A protein surface made largely of loops poses an awkward problem in recognition. Its nonpolar side chains lie among charges and exposed backbone groups, so a partner has to cover the former without stranding the latter away from water. The target here, archease from Planctomycetota, presents such a surface to a helical minibinder of 66 residues. All structures and binding outcomes described are computed predictions, not measurements.

Target sequence: MAWELIDHTGDVGVTARAPTLEELFAESARAMFSIIAEGLAPASPAGTDSFAVAGSSPEEELRDFLSELLYRFSADRRMYVGFTAAPGKVDAAWELYDPVRHPLLTELKAVTYHQLEVVREGDFWKGRVIFDV

Starting binder sequence: SIERLAERLYERFKDDEELFEENYRAMRRFYRSNPDIFSPEDERRAKKIMDEAYRLILEKKYRERQ

In silico complex, binder last:
Amino acid sequence: MAWELIDHTGDVGVTARAPTLEELFAESARAMFSIIAEGLAPASPAGTDSFAVAGSSPEEELRDFLSELLYRFSADRRMYVGFTAAPGKVDAAWELYDPVRHPLLTELKAVTYHQLEVVREGDFWKGRVIFDV
Amino acid sequence: SIERLAERLYERFKDDEELFEENYRAMRRFYRSNPDIFSPEDERRAKKIMDEAYRLILEKKYRERQ
Repeated sequence: MAWELIDHTGDVGVTARAPTLEELFAESARAMFSIIAEGLAPASPAGTDSFAVAGSSPEEELRDFLSELLYRFSADRRMYVGFTAAPGKVDAAWELYDPVRHPLLTELKAVTYHQLEVVREGDFWKGRVIFDV
Repeated sequence: SIERLAERLYERFKDDEELFEENYRAMRRFYRSNPDIFSPEDERRAKKIMDEAYRLILEKKYRERQ
């Protein structure tokens, strides 16, 4: 697991590193939901959503991916509890939000473009995402 | 179980009572806003879990006084 919290200067965000772009997306999503809520019980997924990773516009794709997950959490009560990277996609397992299983830590309003970065560093991808709180 | 979840909530929030209280209020609003998904028994169970966690928080604070 290779992500770090950014929580200084009033910004909340994450940096992540991974060997593939798909794994970077998965790590970034794990990080985002770890900021939102604490999982207090073993995951019990009710469903899985699939998201394509094309790689042609990695920064926009990452922002759009995380924004869609955040939207489905707020609109459909999908608490994402597991992520599986595969060639060309990420599968995101979810369970219905339950306040005693997933107490909220930080309310995220949006995934921003501020300092958004996805770059290749040698054999790894590095990502940085800042959230609006 | 009620006891296990309550202990996990206690461990997570024992030093942040304000965030615990925010979650307590959020829990009550959530169940009331979703009556088609959750029954009154679901809310009563959640309340028991949260009340037990709160009892543990208060007990910790009492023990830490001389």

In the starting model, the binder's first helix lays R8 and L9 against target L40, pairs R12 with target E38, and rests F13 on target P103 and L105. From the second helix, N23 hydrogen-bonds to the backbone of target L104, while M27, F30 and Y31 gather around target P99. Binder I49, on the third helix, meets target V100. Each mutation is made in the binder, on the running best, which at first is this design.

The short version for F13D: likely no change in binding. The phenylalanine covers target P103 and L105, whereas the aspartate holds no steady contact, and the binder adopts a different pose. Because the whole arrangement shifts, the tie says little about what the ring contributes in the original pose. F13 stays.

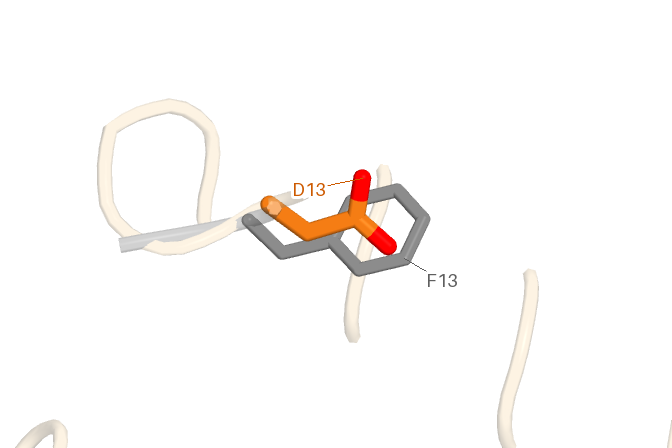
F13D, with the old binder laid onto the new pose and the old side chain gray, the new one orange; target residues, blue in the close-ups, are too distant to be drawn here. Each close-up shows one of several predicted models, with close polar atoms joined by dashes; a bond that most other predictions lack is treated as absent in the text.

Relative to the running best, F38Y is predicted to strengthen the association greatly. In a binder loop, F38 only grazes target Y97. The tyrosine packs against target L96 and hydrogen-bonds to the backbone of Y97, so the added hydroxyl plausibly anchors a ring that was poorly engaged. The interface also readjusts: binder L9 moves from target P103 to V100, L5 and R8 reach target R101 and A41, and N23 loses its backbone hydrogen bond. This mutant becomes the running best.

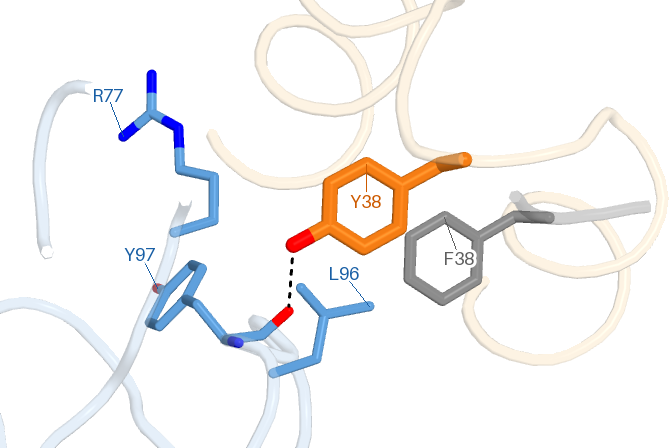
F38Y with target R77, L96 and Y97.

As modelled, F30Y is affinity-reducing. On the second helix, F30 lies against target R77, Y97 and P99. The tyrosine keeps Y97 and P99 but gives up R77, and binder Y38 comes away from target L96. The same chemical addition thus fares differently here, perhaps because the hydroxyl lengthens the ring without finding a partner.

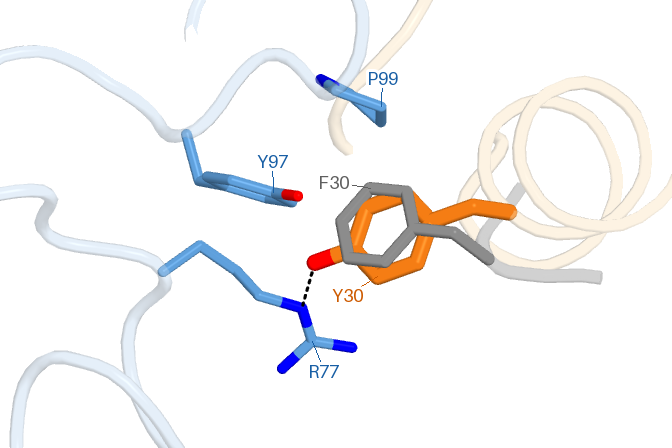
F30Y with target R77, Y97 and P99.

For E22R, binding is expected to fall. Neither glutamate nor arginine at this second-helix position makes steady contact with the target. Binder N23 recovers its hydrogen bond to target L104, while L5 and R8 lose target R101 and A41. These indirect shifts do not clearly explain the decline.

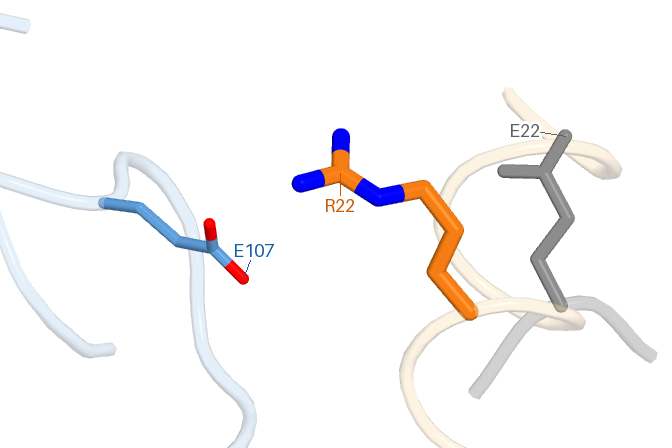
E22R with target E107.

Next to the running best, the M50F mutant is predicted to bind far worse. Both residues pack on target V100 from the third helix, but with phenylalanine the first helix rearranges: binder L9 trades V100 for target P103, and R8 loses target A41. A rigid ring may be unable to follow the contour that a flexible methionine fills.

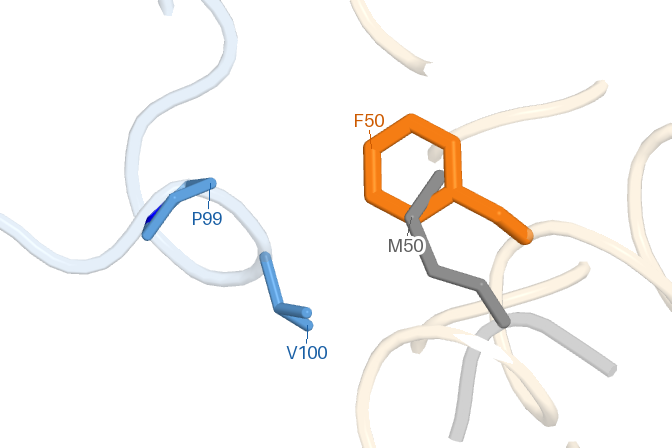
M50F with target P99 and V100.

The short version for F30I: likely better binding. Isoleucine keeps the contacts with target R77 and Y97 and relinquishes P99. Binder N23 regains target P103 and its hydrogen bond to L104, and binder I37 reaches target D76, although the first helix sheds some contacts. Taken with F30Y, this suggests that a compact nonpolar group lets the neighbors settle better than a ring does. The running best now carries F38Y/F30I.

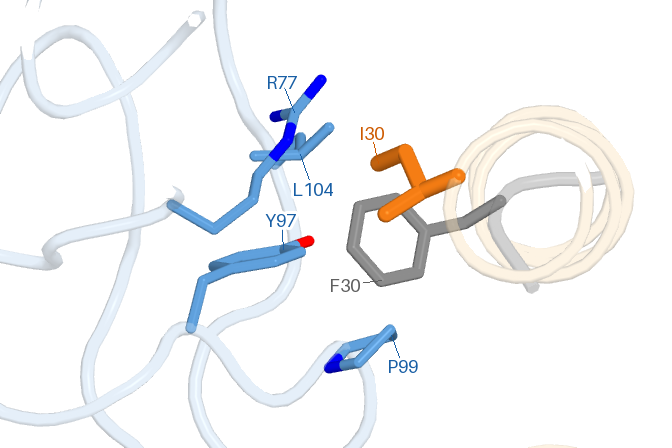
F30I with target R77, Y97, P99 and L104.

I49N is computed to weaken the association severely relative to the running best. Binder I49 presses on target V100, and with asparagine no reliable binding arrangement emerges. An amide is a poor counterpart for valine, which offers no side-chain hydrogen bonds to repay the loss of water.

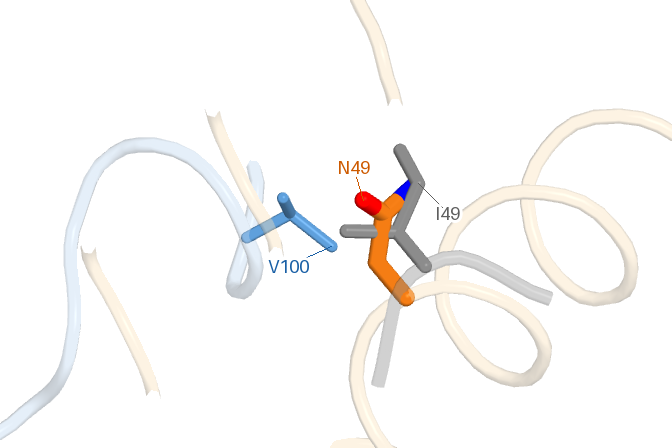
I49N with target V100.

The prediction marks A46F as strongly affinity-reducing. Binder A46, on the third helix, just brushes target V100, and the mutant cannot be placed on the target with confidence. A light contact need not mean spare room: the phenyl ring probably crowds either the target loop or the binder's own helices.

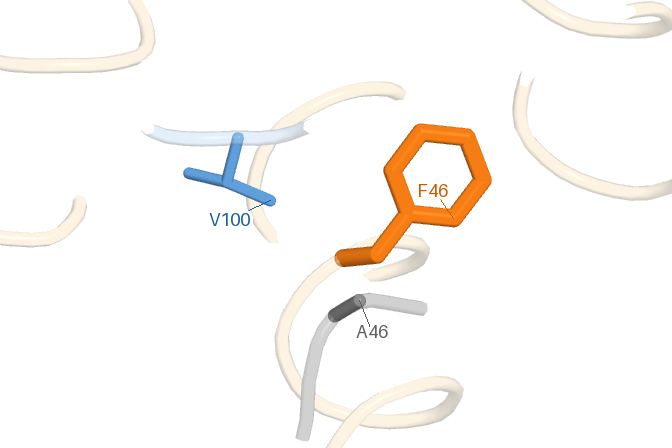
A46F with target V100.

For R8E, the model expects binding to fall steeply. The arginine packs against target L40 and hydrogen-bonds to its backbone, whereas the glutamate mutant finds no dependable pose. Glutamate is shorter and cannot donate a hydrogen bond to a backbone carbonyl. Its charge may also be unwelcome in the region of target E38.

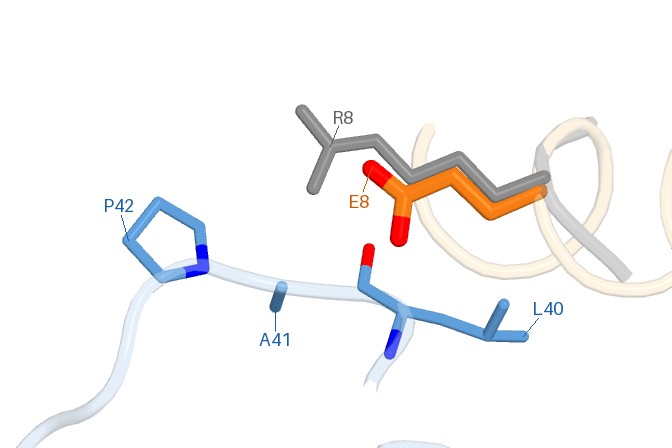
R8E laid onto the earlier design's pose, with target L40, A41 and P42.

Beside the running best, the Y38R mutant is expected to bind far worse. Binder Y38 by now packs on target R77 as well as L96, and retains its hydrogen bond to the Y97 backbone. With arginine, the placement of the binder becomes uncertain. Arginine can donate hydrogen bonds, but it lacks the aromatic ring and would bring a positive charge alongside target R77.

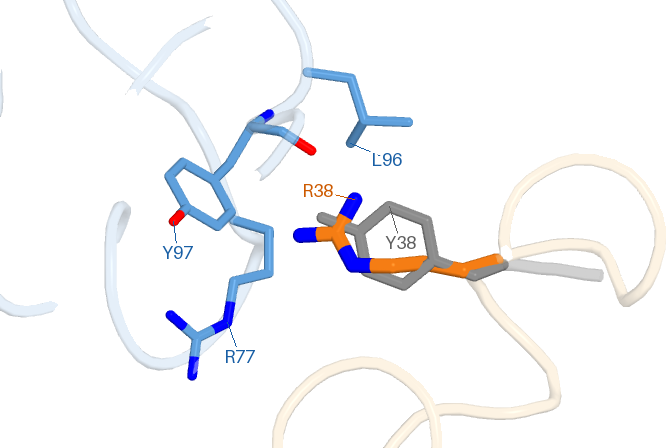
Y38R laid onto the earlier design's pose, with target R77, L96 and Y97.

In short, M50W likely binds much worse. The methionine of the running best spans target P99 and V100, while tryptophan yields no convincing complex. As with phenylalanine, the probable difficulty is fitting a broad, rigid group where a slender chain lies.

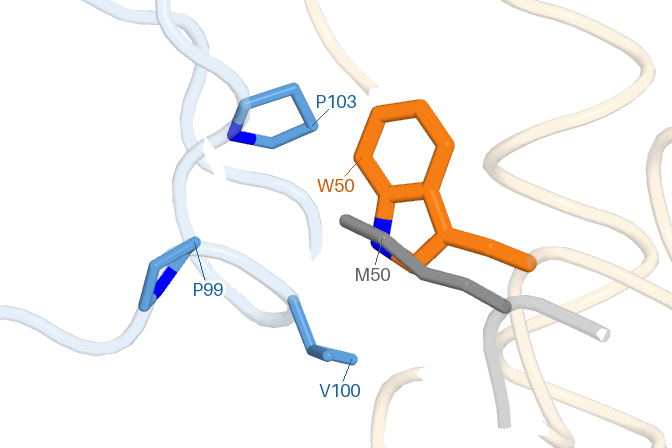
M50W with target P99, V100 and P103.

Relative to the running best, I49V leaves the predicted association essentially unaltered. Valine still packs on target V100, although neighboring binder M50 loses target P99. Set against the asparagine result, this suggests that nonpolar character matters more here than one carbon of length. With no clear gain, I49 is retained.

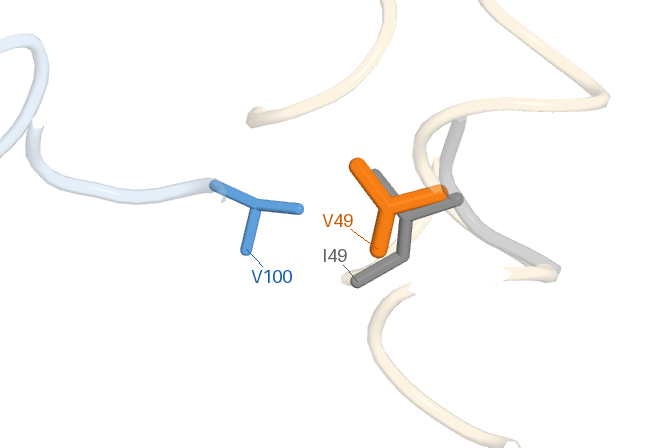
I49V with target V100.

By computation, Y38K is strongly affinity-reducing. In place of tyrosine's packing on target R77 and L96 and its bond to the Y97 backbone, lysine gives no trustworthy pose. Both cationic replacements fare much worse than tyrosine, consistent with a site that prefers a neutral ring.

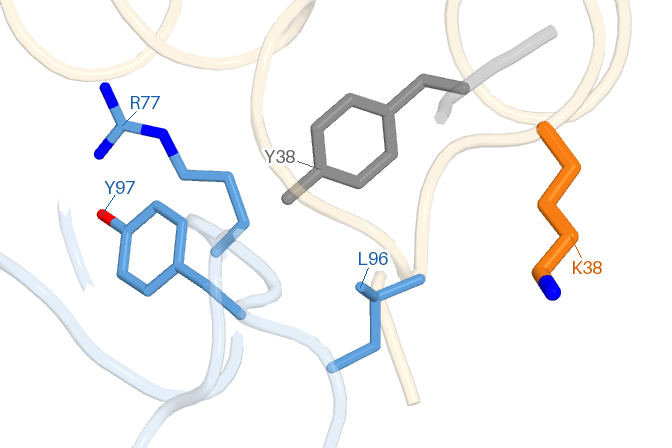
Y38K laid onto the earlier design's pose, with target R77, L96 and Y97.

For L9I, binding is expected to drop sharply. Both isomers touch target L40 and V100, so the local contacts do not account for the difference. Farther off, binder N23, I30 and M50 lose target P103, R77 and P99 respectively, while other contacts form, including a hydrogen bond from binder Y31 to target D98. Branching next to the backbone may change how the first helix sits and so disturb the rest.

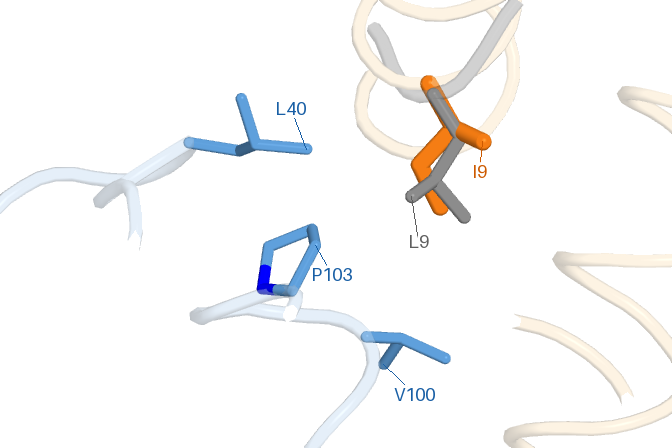
L9I with target L40, V100 and P103.

Compared with the running best, the M50E mutant binds far worse in the model. Where methionine covers target P99 and V100, glutamate merely skims V100. Binder L9 also loses V100, I30 loses target R77, and Y38 loses target L96. Glutamate is unbranched like methionine, but its charge presumably makes it costly to bury against proline and valine.

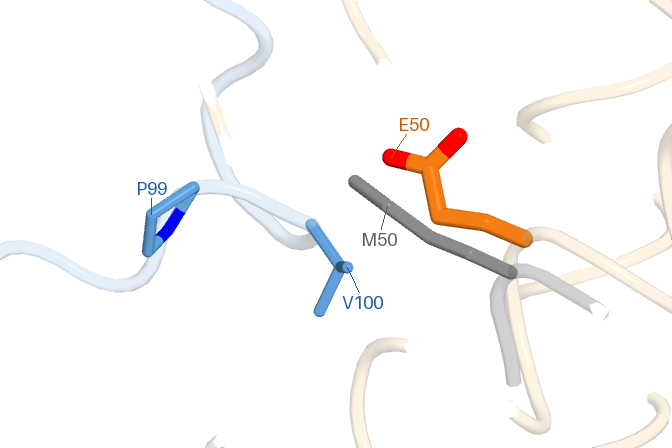
M50E with target P99 and V100.

The short version for M27L: likely much worse binding. Leucine, like methionine, packs on target P99 from the second helix. Yet binder M50 loses that proline, R8 no longer packs on target L40, and Y38 leaves target L96. Hydrophobicity is conserved, so the likelier cause is a branched shape that fits less closely.

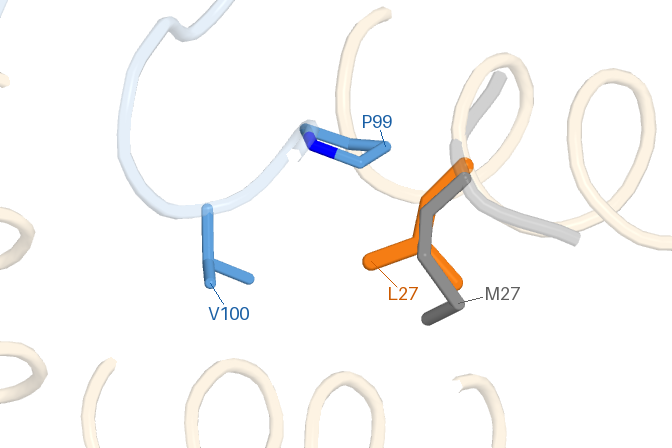
M27L with target P99 and V100.

Relative to the running best, N23V is predicted to weaken the association greatly. The asparagine packs on target P103 and L104 and hydrogen-bonds to the L104 backbone. Valine makes no lasting contact, and the binder takes another pose. The amide may help hold the binder in register, though valine also differs in shape, so the hydrogen bond need not be the whole cause.

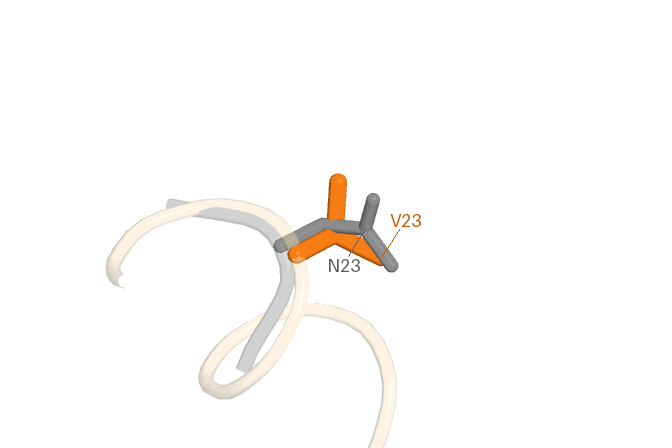
N23V, with the old binder laid onto the new pose and no target residue near enough to be drawn.

The best design overall is F38Y/F30I, which is predicted to bind far better than the starting design and has a confidently modelled interface.

Final binder sequence: SIERLAERLYERFKDDEELFEENYRAMRRIYRSNPDIYSPEDERRAKKIMDEAYRLILEKKYRERQ

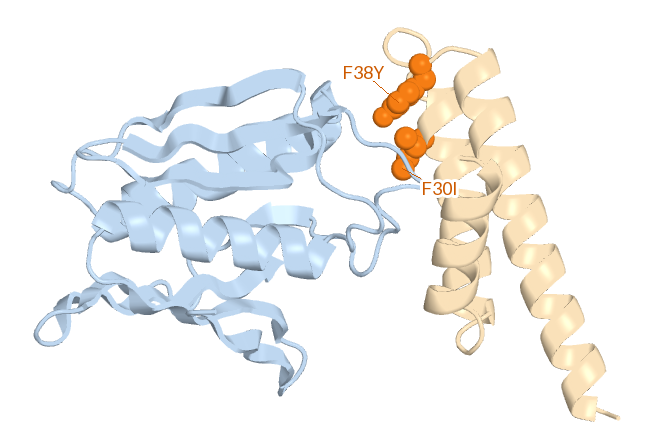
The whole final complex, with the target pale blue, the binder pale orange and the side chains that differ from the start as orange spheres.

The predictions favor a binder that fits closely around target P99 and V100 and secures the exposed backbone on either side. For that nonpolar center, they favor flexible methionines at binder positions 27 and 50, leucine at 9, isoleucine or valine at 49, and a small residue at 46. Toward target R77, L96 and Y97, they favor tyrosine at binder position 38, which combines packing with a backbone hydrogen bond, and a compact isoleucine at 30. Binder R8 and N23 supply hydrogen bonds to the backbone of target L40 and L104. Salt bridges from binder R12 to target E38 and from binder R45 to target D98 complete the modelled interface, though neither residue was varied.

The predictions disfavor aromatic bulk at binder positions 46 and 50, tyrosine at 30, polar or charged groups at 49 and 50, positive charge at 38, valine at 23, and charge reversal at 8 or 22. Even exchanges among similar nonpolar residues are costly at 9 and 27, which suggests that this surface recognizes side-chain shape as well as hydrophobicity.